Side-Chain Preferences of a Minibinder Against a Runella DUF5615 Protein

The target is a DUF5615 domain-containing protein from Runella, possibly a single domain of it, with the sequence: MKFLLDENLPSYYSEVFCIDKNHEGFHVSDYGLTNTPDDVIRVFAQANGFTIVTFDLDFSRLAALNNEAKPSVLTFRTSKMSKTFLKSFVENHLSELLPYLETGATVTVDDRKIRIKQLPF

The starting design is a minibinder of 71 residues: QRIPMTPDQRLIARVYAALHSEDPEERVQAIIDNASPEGRKLIDGFLAMSPLDRALWILENAEEVEIDPNQ

A model of the two together, with the target as the first chain:
């Protein structure tokens, strides 16, 4: 699965998604999409088969507004974000999330729970 | 763990899906025509909301699966 990290995450965090050879991690800067409106990034992700990875709710709101199965959105709303945290999350939880992300979902991760909502609504 | 919707939430979620269908006016009207008087009142209130407020509602109220990250 291909993952696209938005501008609000450090670009080198994309390496976390490359540990498993079945996945690839990218950052919006890899495609010259820094300082780009979120709706343009969404269309790019949809056309290229990316799951969006973000630290704010803007892409999940766009997913509901557009109400399409893709792109899937993985949103972190945790009190802390680090490369170590993200690596641990991917190692412990990504395999369980893949069936939902492959069919289309908004996934929100906070300190207490992982919430999965299938797309379209 | 699956978190189900209430019957009222399910009714409004069906309206939201119909609004994004190929035939939104026909599909929404069919839901209205088959709804109880109480259901029609809920639908009218939802349709009076802005597109953004409807999207925020569905994000908060749609069926979800929850996972405990502390395994």
């Amino acid at each position: 699965m291909k993952f696209l990290l938005d501008e609000n995450l450090p670009s080198y965090y994309s390496e976390v998604f490359c540990i498993d050879k079945n996945h690839e991690g990218f950052h919006v800067s890899d495609y010259g999409l820094t300082n780009t409106p979120d709706d343009v990034i969404r269309v790019f992700a949809q056309a290229n088969g990316f799951t969006i990875v973000t630290f704010d709710l803007d892409f999940s709101r766009l997913a509901a507004l557009n109400n399409e199965a893709k792109p899937s959105v993985l949103t972190f709303r945790t009190s802390k974000m680090s490369k170590t945290f993200l690596k641990s999350f991917v190692e412990n939880h990504l395999s369980e999330l893949l069936p939902y992300l492959e069919t289309g979902a908004t996934v929100t991760v906070d300190d207490r729970k992982i919430r999965i909502k299938q797309l379209p609504f | 763990q699956r978190i189900p919707m209430t019957p009222d939430q399910r009714l409004i979620a069906r309206v939201y899906a119909a609004l994004h269908s190929e035939d939104p006016e026909e599909r929404v009207q069919a839901i209205i025509d088959n709804a109880s008087p109480e259901g029609r009142k809920l639908i009218d209130g939802f349709l009076a909301m802005s597109p953004l407020d409807r999207a925020l509602w569905i994000l908060e109220n749609a069926e979800e699966v929850e996972i405990d990250p502390n395994q």

The site has two parts. One comprises the target's helical residues Ser60, Arg61, Ala64 and Leu65, together with the loop residues Asn67 and Phe121, and the binder covers it with its first and fourth helices. The other is a target strand running from Lys113 to Lys117, which pairs with the binder's second strand, near its C-terminus. All structures and binding effects described here are computed, and none was measured. Each round mutates the binder and compares it with the template, the best design up to that point.

The first round changes Tyr16 to Trp and Leu59 to Ile, and the variant is predicted to bind far worse. In the template, Tyr16 hydrogen bonds to the backbone of the target's Ala64 and rests against Asn67, while Leu59 lies among the target's Ser60, Arg61, Ala64 and Phe121. No reliable complex emerges for the variant. Tryptophan lacks the hydroxyl and isoleucine branches close to the helix backbone, so either could be responsible.

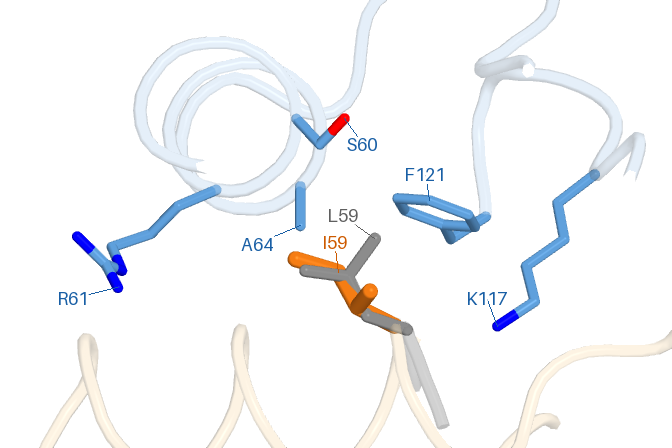
Leu59 to Ile near the target's Ser60, Arg61, Ala64, Lys117 and Phe121, with the old side chain in gray, the new one in orange and target residues in blue. Only one of the repeated predictions is pictured each time, with dashes for its possible hydrogen bonds; a bond that most other predictions lack is treated as absent in the text.

Round two, Ala17 to Phe with Val65 to Leu, ranks far lower. The binder's Ala17 only grazes the target's Asn67 and Phe121, whereas Val65 pairs its backbone with the target's Ile116 and packs against it. The variant cannot be placed with confidence, so its contacts are unknown. Leucine favors strands less than valine does, which may matter as much as the added ring.

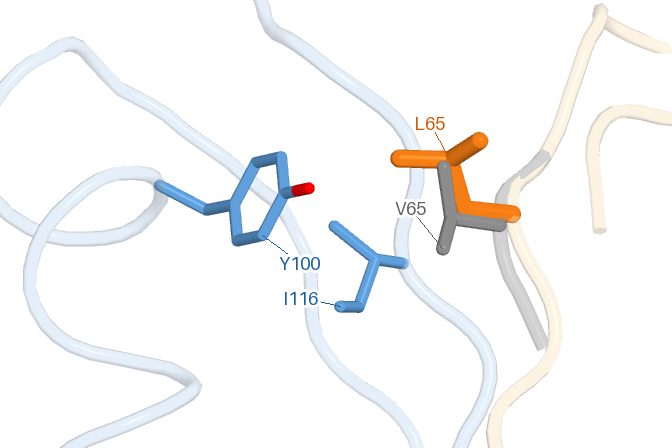
Val65 to Leu beside the target's Tyr100 and Ile116.

Changing Ala17 to Arg and Pro69 to Leu in round three leaves the ranking about level. Arg17 reaches the target's Phe121. Leu69 keeps the proline's packing against the target's Arg112, Lys113 and Ile114, and trades a hydrogen bond to His93 for packing there. Unlike proline it has a backbone NH, and it forms a backbone hydrogen bond with Arg112. The binder's Ile67 meanwhile slips off the target's Ile116, so gains and losses may cancel.

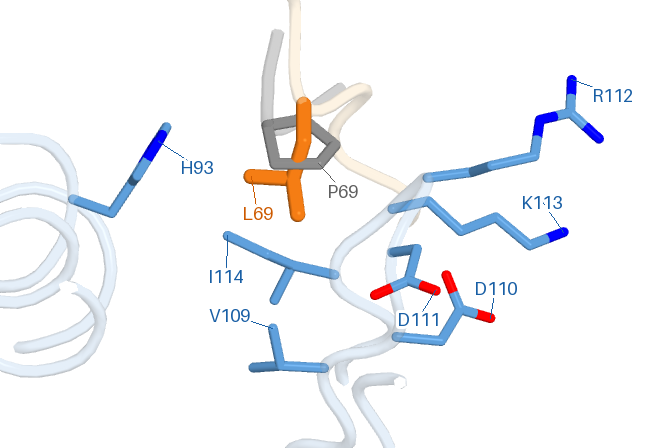
Pro69 to Leu near the target's His93, Arg112, Lys113 and Ile114.

In round four, Glu60 to Leu and Glu63 to Asp are together predicted to impair binding. Both original residues lie at the margin of the site, near the target's Lys117. Leu60 makes a backbone hydrogen bond to that lysine, Asp63 stays peripheral, and the binder's Glu66 gains a salt bridge with the target's Arg115. These contacts do not explain the decline, although removing an acid near a basic strand could contribute.

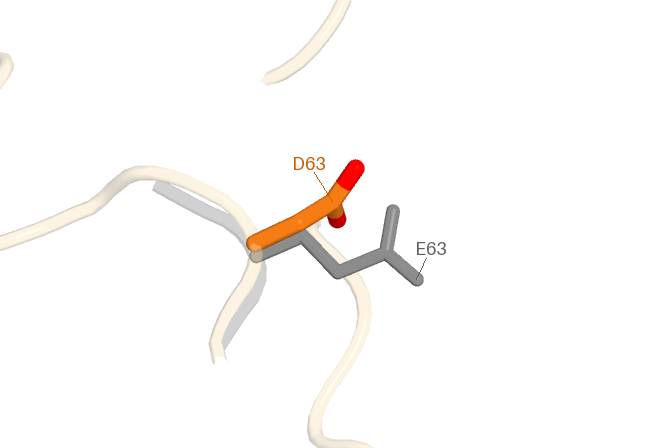
Glu63 to Asp, with no target residue close enough to be drawn.

Round five pairs Tyr16 to His with Gln71 to Met and ranks far below the template. His16 retains the hydrogen bond to the backbone of the target's Ala64 but no longer packs on Asn67. Position 71 makes no stable contact before or after. Suspicion therefore falls on position 16, where a hydrogen bond without the larger ring may be insufficient.

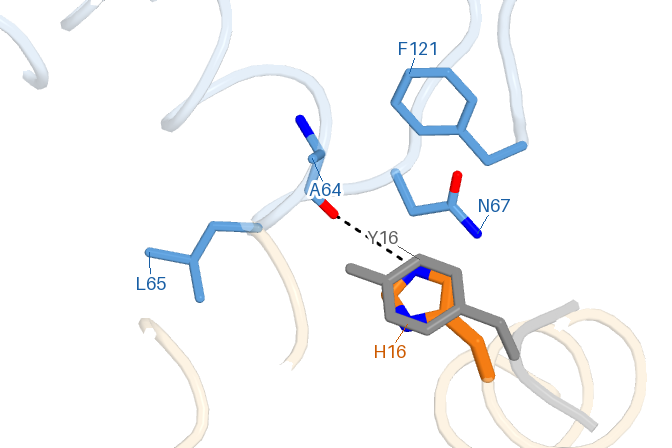
Tyr16 to His near the target's Ala64, Leu65, Asn67 and Phe121.

With Ala62 to Tyr and Val65 to Lys, the sixth round yields a design predicted to bind much worse. The small Ala62 sits against the target's Phe121, and Val65 against Ile116. The modelled complex is too uncertain to show new contacts. A bulky ring may crowd the first position, and a charged chain seems ill suited to the nonpolar neighbor of the second.

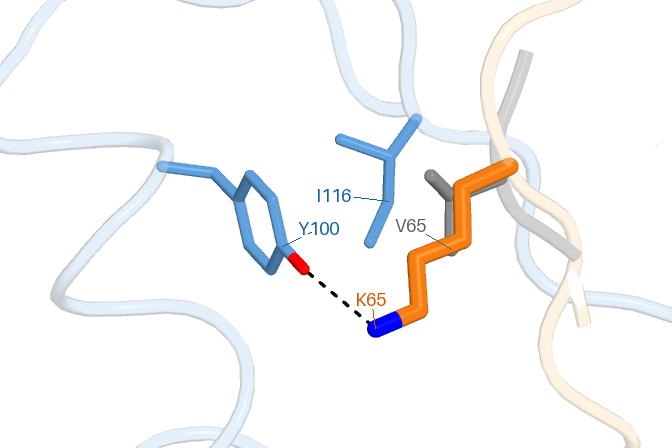
Val65 to Lys beside the target's Tyr100 and Ile116.

Round seven introduces Pro69 to Gly and Gln71 to Met, with little change in predicted binding. Gly69 gives up the proline's packing and its bond to the target's His93, but pairs with the backbone of Arg112. Met71 now settles among the target's Phe85, Phe89, His93, Val109 and Ile114 and bonds to the backbone of Asp111. Glycine's flexibility may let the tail reach this largely hydrophobic patch, which it did not do in round five, but the new contacts bring no net advantage.

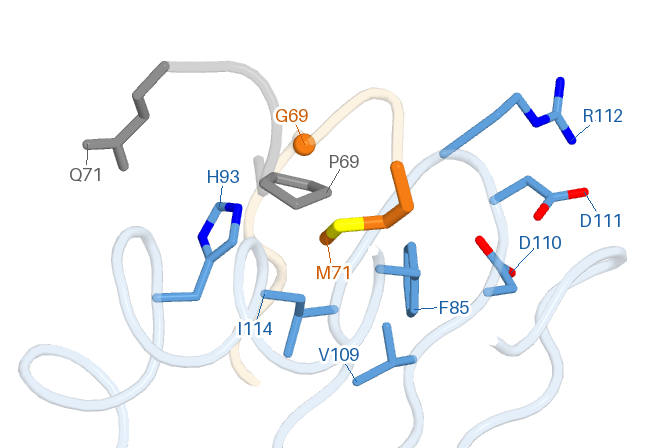
Gln71 to Met and Pro69 to Gly near the target's Phe85, His93, Val109, Asp111, Arg112 and Ile114, with the old binder laid onto the new pose.

The eighth round, Ala55 to Gly and Pro69 to Ala, ranks lower. The methyl group of Ala55 packs against the target's Ala64 and Leu65, whereas glycine scarcely reaches Ala64, and the binder's Leu59 also loses the target's Phe121. Ala69 keeps the bond to the target's His93 and adds one to Arg112, though it leaves Ile114. Since position 69 has accepted both larger and smaller residues, the likelier cause is Gly55, which removes packing and may loosen the helix.

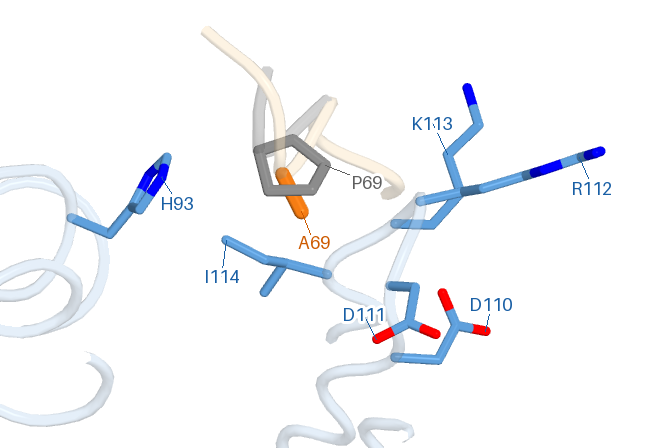
Pro69 to Ala near the target's His93, Arg112, Lys113 and Ile114.

Leu59 to Met and Glu66 to Met, in round nine, are predicted neither to improve nor to impair binding appreciably. Met59 holds the target's Ser60, Arg61 and Ala64 but not Phe121. Met66 still lies along the target's Lys113 without the salt bridge, and the binder's Val65 gains contact with the target's Tyr100. That charge pair thus appears dispensable.

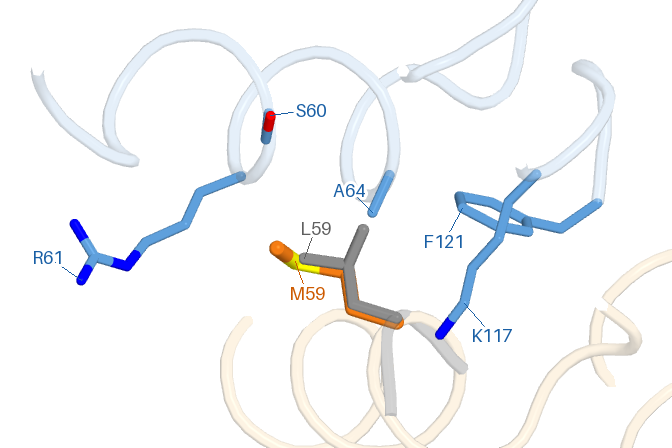
Leu59 to Met near the target's Ser60, Arg61, Ala64, Lys117 and Phe121.

Round ten changes Leu52 to Ile and Ile58 to Val, and the result is predicted to bind worse. Ile52 largely withdraws from the target's Leu65, which the leucine touched, while the smaller Val58 still meets Phe121. The fourth helix may need more reach than these β-branched side chains provide.

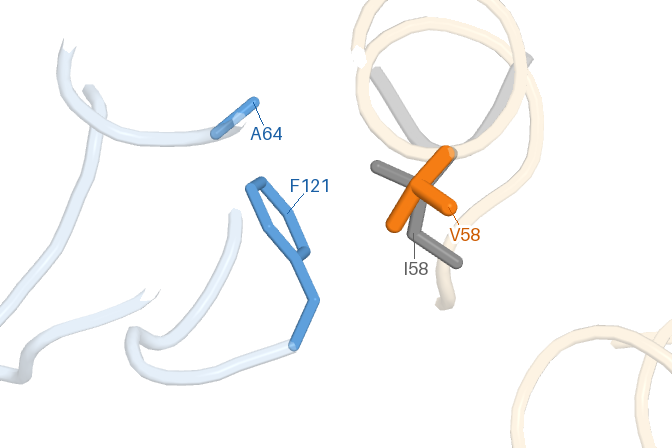
Ile58 to Val beside the target's Ala64 and Phe121.

In round eleven, His20 to Phe and Pro69 to Leu are predicted to improve binding. His20 hydrogen bonds to the backbone of the target's Leu65 and touches Asn67; Phe20 forgoes that bond and spreads across Leu65, Asn66 and Asn67. Leu69 behaves as in round three, again with the binder's Ile67 leaving the target's Ile116. That earlier pair was neutral, which suggests that the broader nonpolar face of Phe20 helps, although it is never tested alone. Both mutations enter the template.

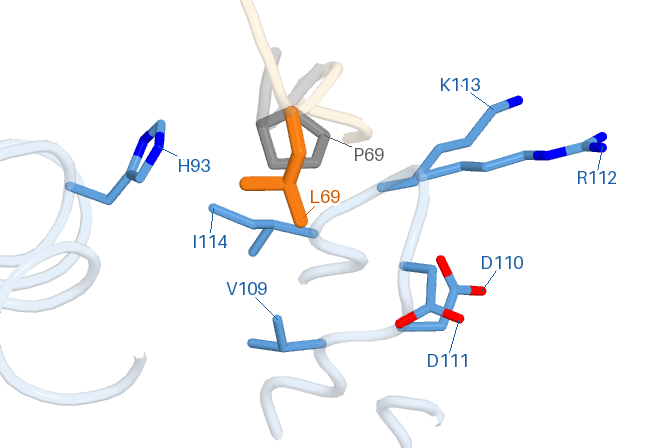
Pro69 to Leu among the target's His93, Asp111, Arg112, Lys113 and Ile114.

Against this new template, Ala62 to Glu and Val65 to Trp rank far lower in round twelve. Glu62 stays on the target's Phe121 but loses the contact that alanine makes here with Lys117. Trp65 preserves the pairing with the target's Ile116 yet loses Tyr100. Leucine, lysine and tryptophan have each accompanied a steep decline at position 65, consistent with a preference for compact, strand-forming valine, though each came with another mutation.

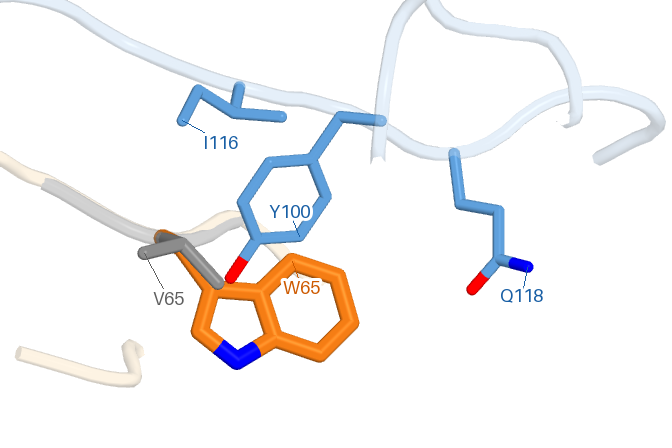
Val65 to Trp near the target's Tyr100, Ile116 and Gln118.

Round thirteen makes Tyr16 to Phe and Ala17 to Ile, and predicted binding is worse. Phe16 keeps the tyrosine's packing on the target's Asn67 and Phe121 but has no hydroxyl to bond with Ala64. Ile17 gains contact with the target's Phe121 as the binder's Leu59 loses it. Read alongside the histidine and tryptophan variants, this suggests that position 16 needs both the ring and the hydroxyl of tyrosine.

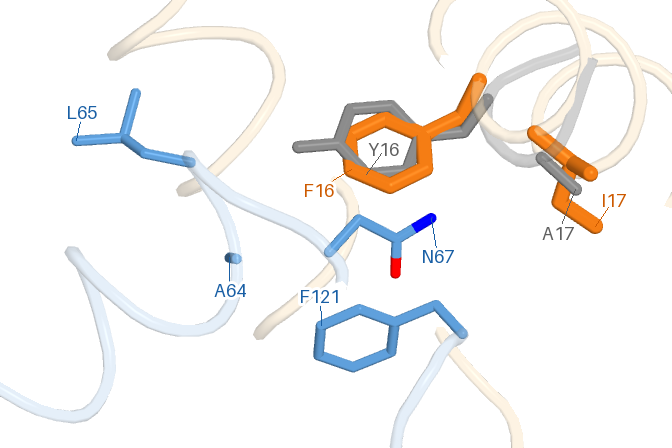
Tyr16 to Phe and Ala17 to Ile near the target's Ala64, Leu65, Asn67 and Phe121.

The fourteenth round, Glu66 to Asn with Asp68 to Ser, ranks about the same as the template. Asn66 loses both the packing and the salt bridge with the target's Lys113, and Ser68, like the aspartate, only brushes Arg112 and Lys113. As in round nine, charge here seems to matter little, perhaps because exposed ion pairs compete with water.

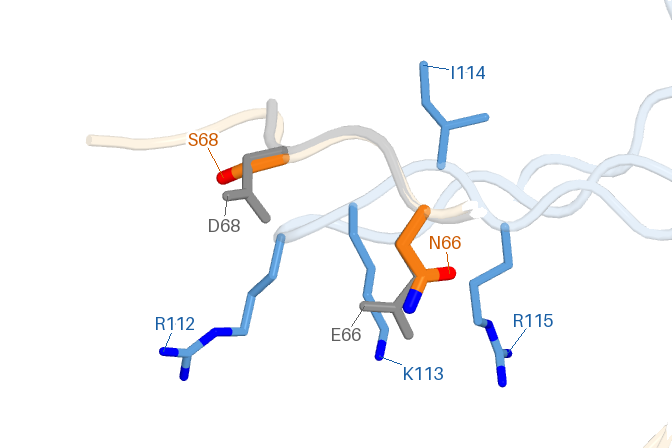
Glu66 to Asn and Asp68 to Ser along the target's Arg112, Lys113, Ile114 and Arg115.

Leu52 to Met and Ile58 to Met give a design that ranks higher in round fifteen. Leu52 makes only glancing contact with the target's Leu65 in this template, and Met52 packs against it. Met58 takes over the isoleucine's contact with the target's Phe121. The binder's Phe20 and Leu59 lose Leu65 and Phe121 respectively, so the packing is partly redistributed. In contrast to round ten, long and flexible side chains appear to fit well, though their separate shares are unknown. Both are carried forward.

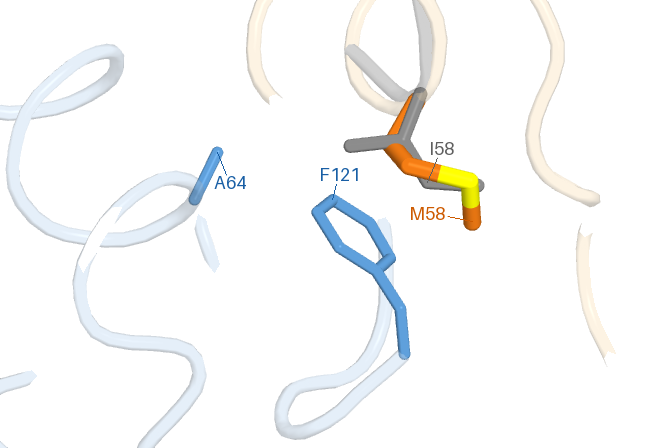
Ile58 to Met beside the target's Ala64 and Phe121.

Round sixteen changes Ile67 to Met and Leu69 to Val, leaving predicted binding essentially unchanged. Met67 keeps the target's Glu96 and Ile114 and also reaches Ile116, while Val69 exchanges His93 for Asp111. The binder's Asp68 gains a salt bridge with the target's Lys113. Both mutated positions retain their backbone hydrogen bonds, which may explain the tolerance, and the template stands.

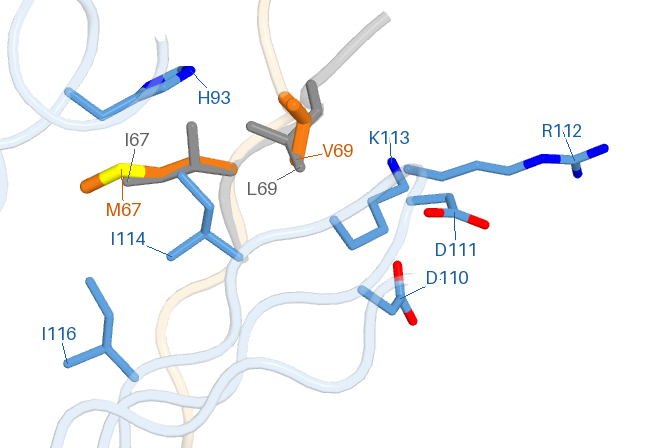
Leu69 to Val and Ile67 to Met near the target's His93, Asp111, Arg112, Lys113, Ile114 and Ile116.

The best design is therefore that of round fifteen, carrying His20 to Phe, Leu52 to Met, Ile58 to Met and Pro69 to Leu. It is predicted to bind far better than the starting design, and its interface is modelled with confidence. Its sequence is: QRIPMTPDQRLIARVYAALFSEDPEERVQAIIDNASPEGRKLIDGFLAMSPMDRALWMLENAEEVEIDLNQ

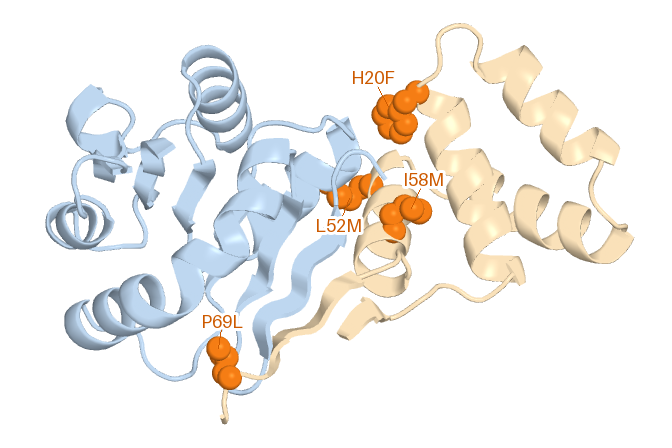
The whole final complex, with the target in pale blue, the binder in pale orange and the side chains that differ from the start as orange spheres.

For the target's helical patch, the predictions favor tyrosine at binder position 16, bonded to the backbone of the target's Ala64, and phenylalanine at 20, over Asn66 and Asn67. On the binder's fourth helix they favor methionines at 52 and 58, facing the target's Leu65 and Phe121, with alanine at 55 and leucine or methionine at 59 against the target's Ala64. A small alanine at binder position 62 completes the contact with the target's Phe121.

Along the target's strand, the predictions favor backbone pairing from binder positions 65, 67 and 69, with valine at 65 against the target's Tyr100 and Ile116 and a hydrophobic residue at 67. The best design has leucine at 69, but that position is permissive, as are 66 and 68, and extra salt bridges bring no evident benefit. Because mutations were always made in pairs, the cautions are inferences: avoid replacing the binder's Tyr16 or Val65, enlarging Ala62, placing glycine at 55, or putting β-branched residues at 52 and 59.